Antibody recognition of an actinomycete carrier domain

The target is a carrier domain-containing protein from Actinomycetes, possibly just one domain of it, and the binder is an antibody Fv. Residues are numbered sequentially along each chain.

Target sequence: MHTWDQRFESLLRAVLHDLPDDQQLTADLDTRAAGLTSLAAVDLLLNIEAAYGISIPEDLLKFESFRTPGALWSLVSLVVDRAADTDIANR

Starting design: VH: EVQLEQSGAELMKPGASVKISCKATGYTFTYYVDEWIKQRPGHSLEWIGEIVTRFGLIYYNEKVKGKVTFTADASSNTAYMQLSSLTSEDSAVYYCARNDHYYSYWGQGTTLTVSS VL: DIELTQSPATLSVTPGDSVSLSCRASQSVSRGLHWYQQKSHESPRLLIKYASTLESGIPSRFSGSGSGTDFTLSINSVETEDFGVYFCQQRNSYPFTFGGGTKLDIK

Modelled complex:
Amino acid sequence: MHTWDQRFESLLRAVLHDLPDDQQLTADLDTRAAGLTSLAAVDLLLNIEAAYGISIPEDLLKFESFRTPGALWSLVSLVVDRAADTDIANR
Amino acid sequence: EVQLEQSGAELMKPGASVKISCKATGYTFTYYVDEWIKQRPGHSLEWIGEIVTRFGLIYYNEKVKGKVTFTADASSNTAYMQLSSLTSEDSAVYYCARNDHYYSYWGQGTTLTVSS
Amino acid sequence: DIELTQSPATLSVTPGDSVSLSCRASQSVSRGLHWYQQKSHESPRLLIKYASTLESGIPSRFSGSGSGTDFTLSINSVETEDFGVYFCQQRNSYPFTFGGGTKLDIK
Repeated sequence: MHTWDQRFESLLRAVLHDLPDDQQLTADLDTRAAGLTSLAAVDLLLNIEAAYGISIPEDLLKFESFRTPGALWSLVSLVVDRAADTDIANR
Repeated sequence: EVQLEQSGAELMKPGASVKISCKATGYTFTYYVDEWIKQRPGHSLEWIGEIVTRFGLIYYNEKVKGKVTFTADASSNTAYMQLSSLTSEDSAVYYCARNDHYYSYWGQGTTLTVSS
Repeated sequence: DIELTQSPATLSVTPGDSVSLSCRASQSVSRGLHWYQQKSHESPRLLIKYASTLESGIPSRFSGSGSGTDFTLSINSVETEDFGVYFCQQRNSYPFTFGGGTKLDIK
């Protein structure tokens, strides 16, 4: 249903220790129930920033963004889109 | 050099509340987890819980639900743990620890003594 | 809660000896097992993270191994500054529990 890329899928699965390999990573999955720890969320954030070449503004970081894959992807997509718009404007 | 400096020892009466601070100096990373650990004499270490100050994400050990409250002030790089309704079971050394992507840092400990 | 059982409770050795400390988990913690050293009157110090990764600044005579439920901390050629208590902690599942510790004493 939610269409994130394979890169996001792989990064997120690497920190969801309790998610079975054969279970779909759904947009509304409870990440805490799937094994996400606070330090793993910090690690995930840094790996996402590196993989997408972005820096997530502090004012966009919210507890709710890590509760589900859909919320996290929405945050990542928003920041990626803002970076692309900034590049266009500076041409 | 990075240091976690905790507030000083506390002598408290049963039923009171106390707030222990943990200030980080020399720290420059944006994302980190501050954790609190209890050590009573003759017992192992107990993980109390953690806070991610940047996210406001807090997790308490179920065993301390209702007794412990975490807060933090990112501008002063200080984390706080408040213990309420103190009993003799709360007498312990309390450590703060900070973990980021790379390293783990520990405070020097704060001794809390609760006596009638 | 995941219970961690450390053995032996006390280990008496002479400087220069090599030792192994055991930590067993009541269920799999994958590689989410950390080792700490606590010397008398000091805070714990992280030695090994994720079963086998040596923390920066820790001497290479320390090493860790294991996965799942059985973990070992090894100290090759114990030095006088190594005496103290060693704790394992699992960080795979909340709450992050500690073992009871192994005291490393001078013989």

The starting design sits against a largely helical face of the target. Heavy-chain Y31 and F55 cover a hydrophobic patch formed by target V42, L45, L46, L61 and F66. Heavy-chain E50 and light-chain Y94 hydrogen-bond to target S38, while heavy-chain V33 and N99 lean on target L39. Around the edge, heavy-chain R54 forms a salt bridge with target E58, and heavy-chain H101 hydrogen-bonds to target D43. All structures and outcomes here come from computation, not from experiment. Each variant is built on the current lead, the best design so far, and compared with it.

1. Heavy-chain T30K replaces a CDR-H1 threonine that has no lasting contact with the target. Once this mutation is made, the binder is predicted to grip the target more tightly than the starting design does. The lysine forms a salt bridge with target E49 and a hydrogen bond to target S55, probably because its long, positively charged side chain spans a gap that threonine cannot. This variant becomes the current lead.

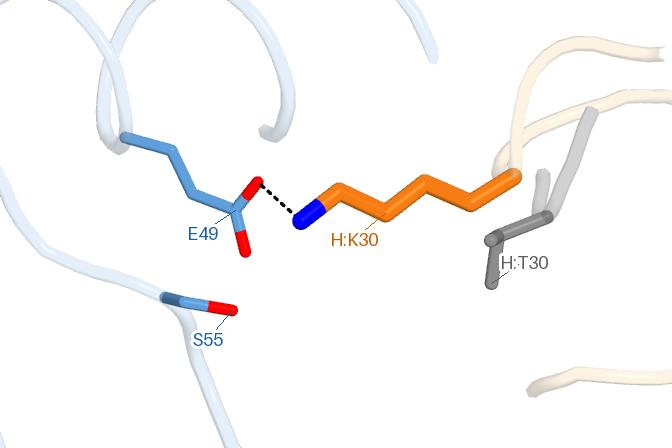
Heavy-chain T30K beside target E49 and S55, with the old side chain in gray, the new one in orange and target residues in blue. Here and below, any dashes link polar atoms that lie close in one sampled model; some don't hold up in repeat predictions, and the text doesn't count them.

2. Heavy-chain Y31R changes the neighboring tyrosine, which lies against target V42, L45, E49 and L61 and hydrogen-bonds to E49. In the event of this mutation, predicted affinity falls steeply. The model no longer places the binder reliably, so no new contacts can be read. Arginine might complement E49, but its charge is presumably ill suited to the hydrophobic surface that the ring covers. The tyrosine stays.

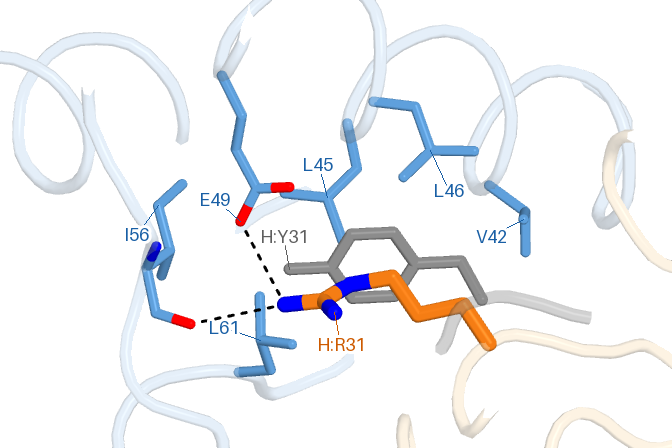
Heavy-chain Y31R with target V42, L45, L46, E49 and L61.

3. Light-chain N92H alters a CDR-L3 asparagine that only grazes target T37. With histidine in place, the target is predicted to be engaged about as well as by the current lead. The histidine rests against target H17 and hydrogen-bonds to it. These contacts with a loop may be too exposed to water to add much, and the mutation is not adopted here.

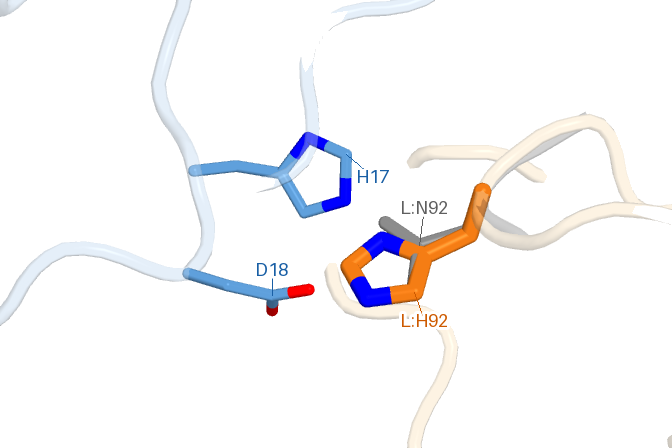
Light-chain N92H with target H17 and D18.

4. This variant combines heavy-chain Y32D, Y59N and H101Q with light-chain F96V. The two tyrosines brush target V42 and R32, respectively, the histidine contacts target D43 and L46, and the phenylalanine lies on target T37. The predicted effect on affinity is strongly detrimental, and no dependable binding arrangement emerges. Removing so many rings may deprive the site of both surface and support, but no single mutation can be blamed. None is kept.

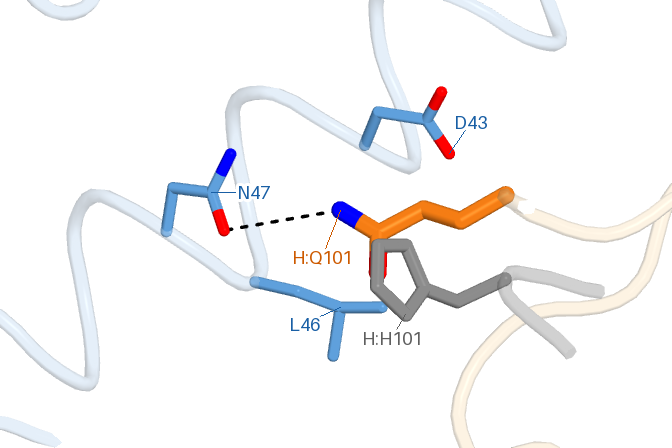
Heavy-chain H101Q with target D43, L46 and N47.

5. Heavy-chain Y31W, Y59L and D100N come together with light-chain Y94S. Y31 sits on the hydrophobic patch, Y59 and D100 skim target R32 and L39, respectively, and Y94 touches target T37 and hydrogen-bonds to both the side chain and backbone of target S38. Introduced into this binder, the set is a major predicted setback. The tryptophan still covers the patch and bonds to target E49, and the asparagine reaches target L46, but the leucine and serine make no stable contacts. Heavy-chain F55 also loses its backbone hydrogen bond to target F63. Releasing S38 from the light chain is one plausible cause among several, and the set is discarded.

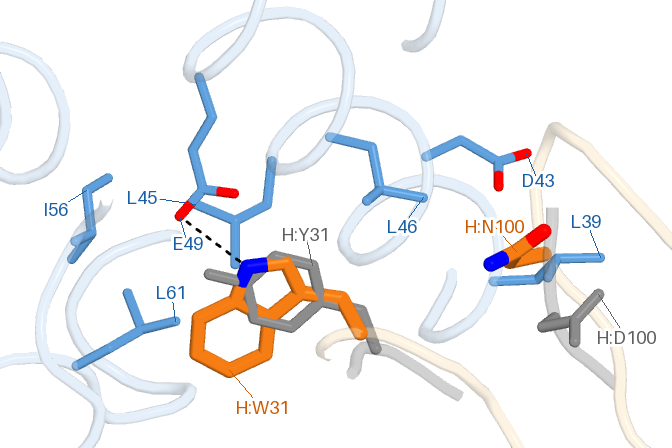
Heavy-chain Y31W and D100N with target L39, D43, L45, L46, E49 and L61.

6. Heavy-chain F55L and H101R are joined by light-chain S30G and N92H. F55 contacts target L45, L61 and F66 and the backbone of F63, and H101 contacts target D43 and L46. S30 stands clear of the target, while N92 grazes T37. Once these mutations are made, the binder is expected to grip more tightly than the current lead does. The arginine forms a salt bridge with target D43, hydrogen-bonds to N47 and keeps the L46 contact. The leucine meets target V42, L61 and F66 without the backbone bond, the histidine engages target H17 and D18, and the glycine touches nothing. Heavy-chain K30 and Y31 lose their polar links to the target. The new charge pair is an appealing explanation, especially as N92H alone appears neutral, but its share cannot be separated. All four mutations enter the current lead.

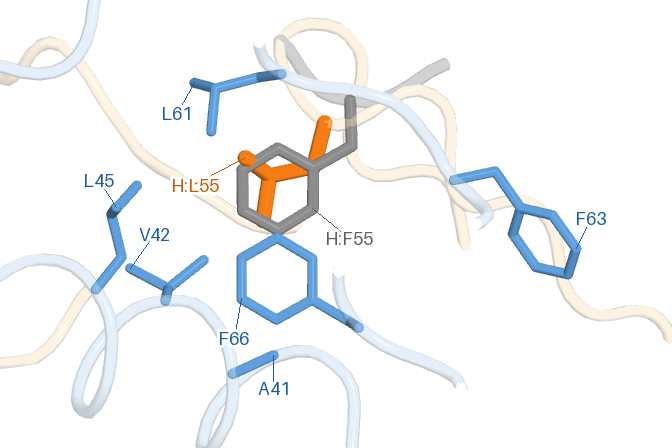
Heavy-chain F55L with target A41, V42, L45, L61, F63 and F66.

7. Heavy-chain Y31A and E50D are combined with light-chain S93N and F96W. Y31 covers target V42, L45, L46 and L61, E50 bonds to target S38, S93 brushes target D18, and F96 lies on target T37. In the event of these mutations, predicted affinity decreases. The aspartate and tryptophan keep their partners, but the asparagine makes no contact and the alanine reaches only L46. Heavy-chain R54 trades its salt bridge with target E58 for one with E49. Uncovering the hydrophobic patch is a likely cost, though it is not isolated here. The current lead stands.

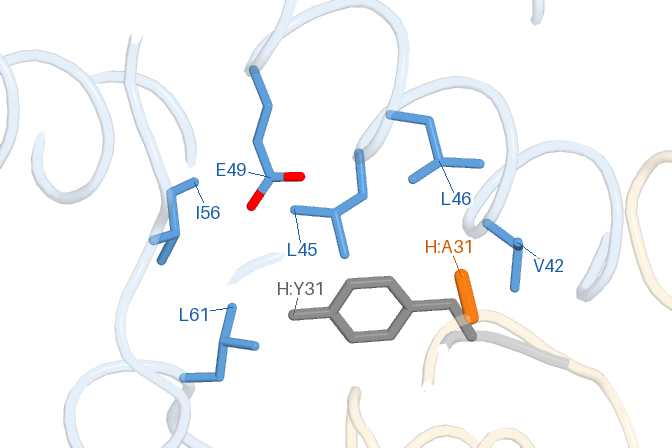
Heavy-chain Y31A with target V42, L45, L46, E49 and L61.

8. Light-chain S93A removes the hydroxyl from a serine in faint contact with target D18. With alanine in place, the modelled engagement is about as good as that of the current lead. The faint contact disappears, which suggests that it contributes little. The serine is retained.

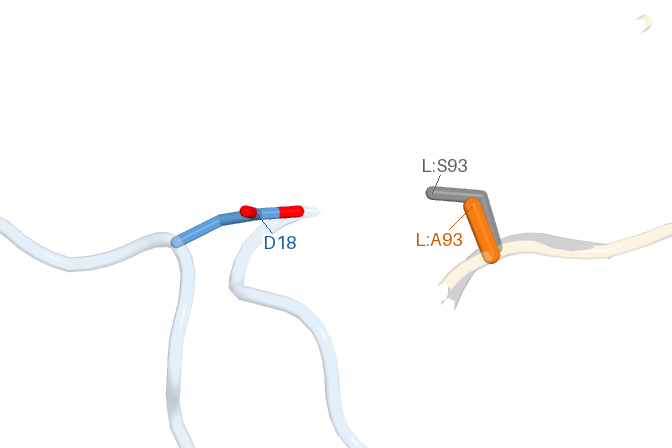
Light-chain S93A with target D18.

9. Heavy-chain D100K reverses the charge of a CDR-H3 residue that just reaches target L39. The expected effect on affinity is severely detrimental. The lysine only skims target L39 and L46, and heavy-chain K30 and Y31 even regain their polar links to target E49, so the contacts do not explain the result. The aspartate may help shape the loop, or a lysine may be unwelcome beside heavy-chain R101. The mutation is dropped.

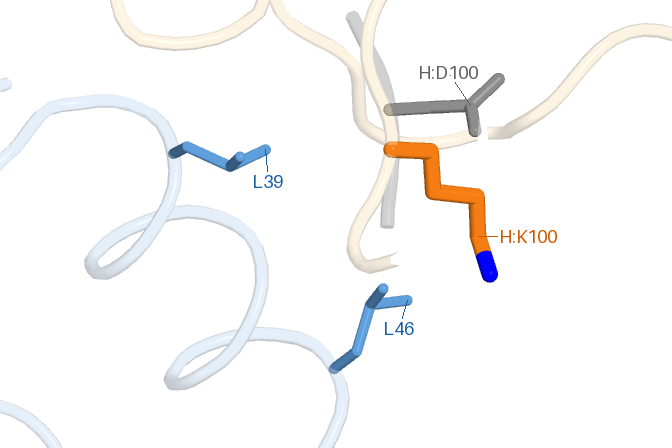
Heavy-chain D100K with target L39 and L46.

10. Heavy-chain Y31F takes the hydroxyl off the ring that covers target V42, L45, L46 and L61. Introduced into this binder, it is a predicted setback for binding. Phenylalanine touches the same residues, so the packing offers no explanation. The hydroxyl bonds to target E49 in several other models, though not in that of the current lead, and losing this option may be the cost. Tyrosine is kept.

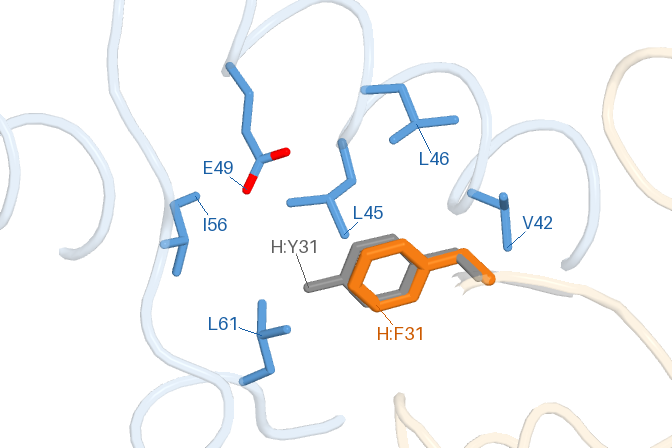
Heavy-chain Y31F with target V42, L45, L46, E49 and L61.

11. Heavy-chain V52A shortens a CDR-H2 side chain that presses against target S38. Once it is made, the binder is predicted to hold the target more tightly than the current lead does. The alanine hardly reaches S38, but its neighbors shift: heavy-chain L57 gains target S38 and F66, and heavy-chain L55 exchanges target L61 for L45. The smaller residue seems to let the loop settle more snugly. This variant becomes the current lead.

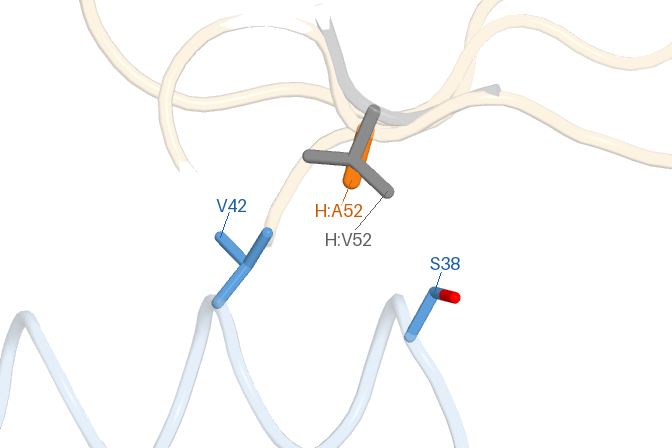
Heavy-chain V52A with target S38 and V42.

12. Heavy-chain Y32F and L55M accompany light-chain H92T and Y94L. Y32 grazes target V42, L55 contacts target A41, V42, L45 and F66, H92 bonds to target H17, and Y94 holds target T37 and S38. In the event of these mutations, affinity is expected to decrease. The new heavy-chain residues preserve the old contacts, whereas the light-chain pair give up their hydrogen bonds and only skim the target. Because H92 adds little alone, suspicion falls on Y94L, which again removes bonds to S38, although this remains an inference. The set is not carried forward.

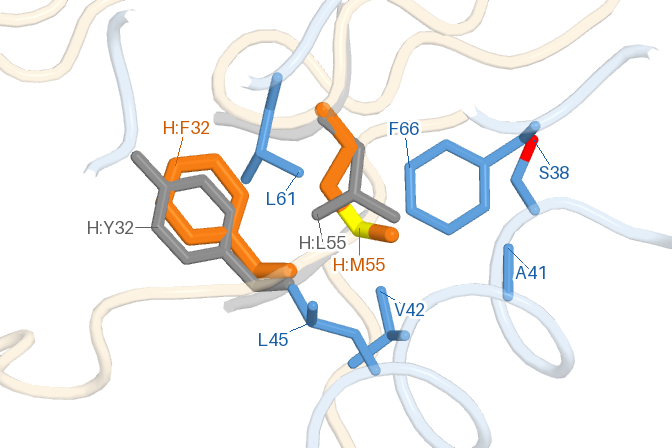
Heavy-chain L55M and Y32F with target S38, A41, V42, L45, L61 and F66.

13. Heavy-chain L55V, Y59S and D100T are made with light-chain Y50D. L55 lies in the hydrophobic patch, Y59 rests on target R32 and S38, and D100 and Y50 both brush target L39. With these mutations in place, the target is predicted to be engaged less well than by the current lead. The valine retains only target F66, the serine hydrogen-bonds to R32, the threonine still skims L39 and the new aspartate loses contact. Valine may be too short for the patch, but the loss of D100 could also matter. The current lead is unchanged.

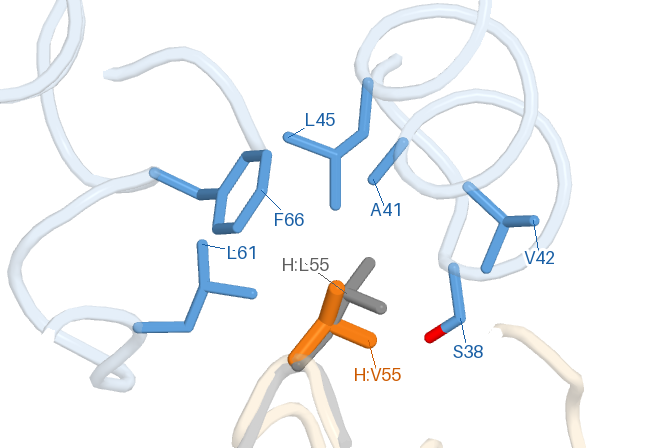
Heavy-chain L55V with target A41, V42, L45, L61 and F66.

14. Heavy-chain Y59V, made alone, replaces the ring that rests on target R32 and S38. No appreciable effect on affinity is expected. Valine makes only glancing contact with both residues, suggesting that packing at this edge is dispensable. The mutation is not adopted.

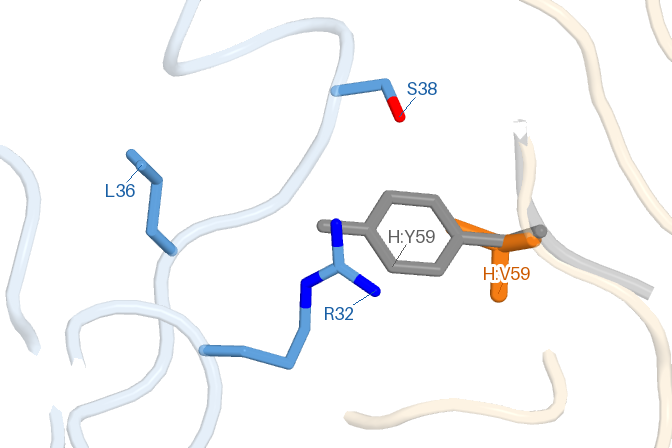
Heavy-chain Y59V with target R32, L36 and S38.

15. Heavy-chain L57M changes a leucine in contact with target S38, F63 and F66. Introduced into this binder, it is predicted to be a neutral change. Methionine keeps these partners and adds target A41, while heavy-chain E50 no longer rests against S38. Either flexible hydrophobic side chain apparently serves here, and leucine remains.

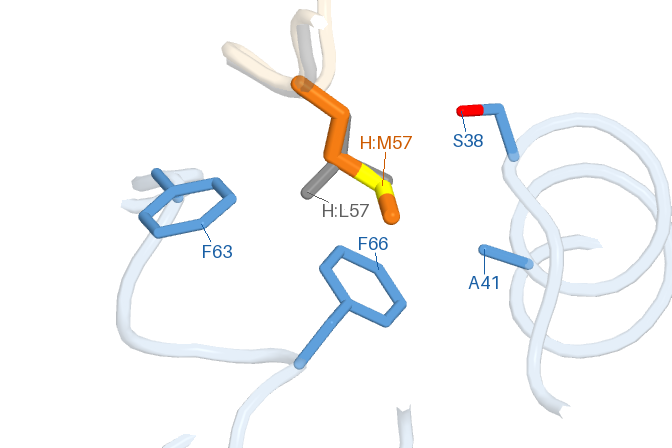
Heavy-chain L57M with target S38, A41, F63 and F66.

16. Heavy-chain V33L enlarges a CDR-H1 residue that lies against target S38 and L39. Once it is made, the modelled grip is looser than that of the current lead. Leucine touches the same residues, but heavy-chain N99 loses its contact with L39. Heavy-chain K30 recovers its links to target E49 and S55, evidently without making up the difference. The extra bulk probably crowds a close-fitting site, so valine stays.

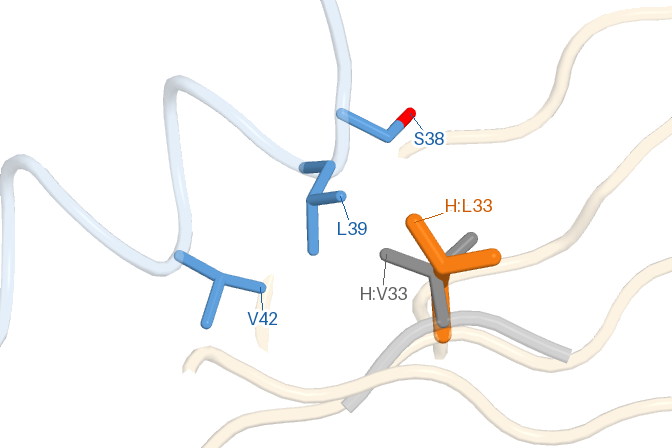
Heavy-chain V33L with target S38, L39 and V42.

17. Heavy-chain Y59W puts a larger ring in place of the tyrosine on target R32 and S38. In the event of this mutation, affinity will probably stay put. Tryptophan keeps the R32 contact and loses S38. Since valine fares similarly, the position appears to tolerate a wide range of sizes. The current lead keeps its tyrosine.

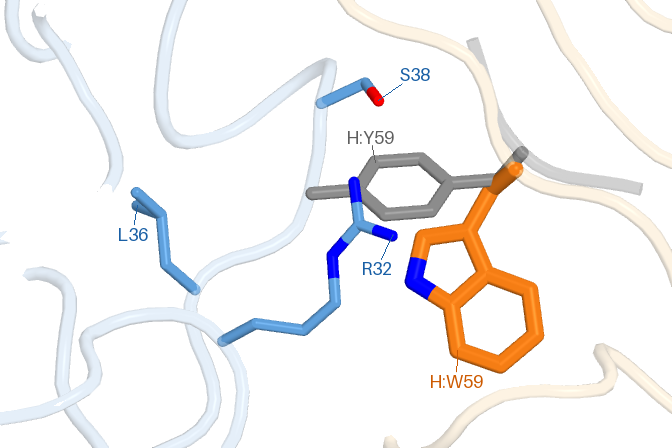
Heavy-chain Y59W with target R32, L36 and S38.

18. Heavy-chain R101D replaces the arginine that pairs with target D43, bonds to its backbone and to N47, and lies against L46. With aspartate in place, the target is predicted to be engaged worse than by the current lead. Those contacts vanish, and a negative charge now sits close to D43. Lost attraction and added repulsion probably both contribute, and the arginine is retained.

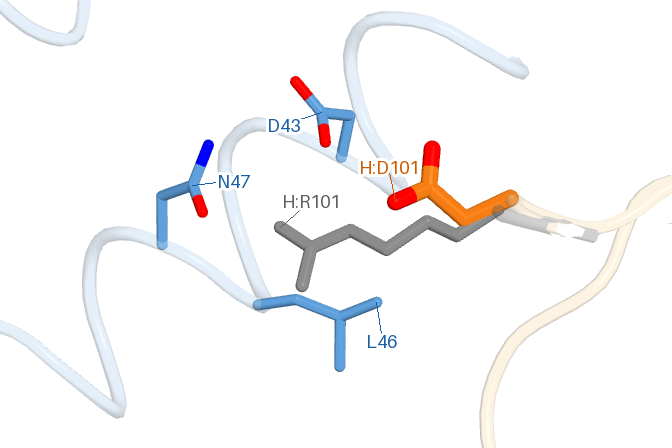
Heavy-chain R101D with target D43, L46 and N47.

The best design overall is variant 11, which carries heavy-chain T30K, V52A, F55L and H101R and light-chain S30G and N92H. Its interface is modelled with confidence, and it is predicted to bind far better than the starting design.

Final design: VH: EVQLEQSGAELMKPGASVKISCKATGYTFKYYVDEWIKQRPGHSLEWIGEIATRLGLIYYNEKVKGKVTFTADASSNTAYMQLSSLTSEDSAVYYCARNDRYYSYWGQGTTLTVSS VL: DIELTQSPATLSVTPGDSVSLSCRASQSVGRGLHWYQQKSHESPRLLIKYASTLESGIPSRFSGSGSGTDFTLSINSVETEDFGVYFCQQRHSYPFTFGGGTKLDIK

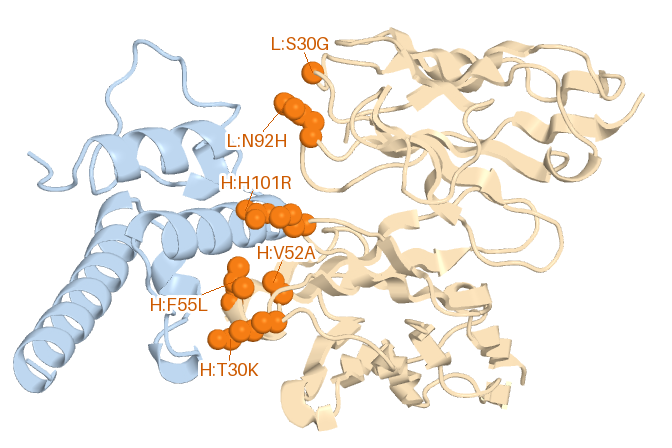
The final complex, with the target in pale blue, the binder in pale orange and side chains that differ from the start as orange spheres.

The predictions favor a binder that covers the target's hydrophobic patch and complements the acidic residues beside it. Heavy-chain position 31 is best served by tyrosine, whose ring covers target V42, L45, L46 and L61 and whose hydroxyl bonds to E49 in the final model. Heavy-chain positions 55 and 57 suit hydrophobic side chains with the reach of leucine, facing target L45, F63 and F66. Arginine at heavy-chain 101 complements target D43, and heavy-chain R54 pairs with target E58. Lysine at heavy-chain 30 is favored when introduced, although its salt bridge to target E49 comes and goes and is absent from the final model.

Around target T37, S38 and L39, the predictions favor compact side chains, alanine at heavy-chain 52 and valine at 33. They also support keeping the hydrogen bonds from light-chain Y94 and heavy-chain E50 to S38, though neither residue is tested alone. Heavy-chain 59 and light-chain 92 and 93 are comparatively permissive. The changes to avoid are arginine or phenylalanine at heavy-chain 31, extra bulk at 33, a negative charge at 101, and lysine in place of D100, a position that appears to matter despite its slight contact with the target.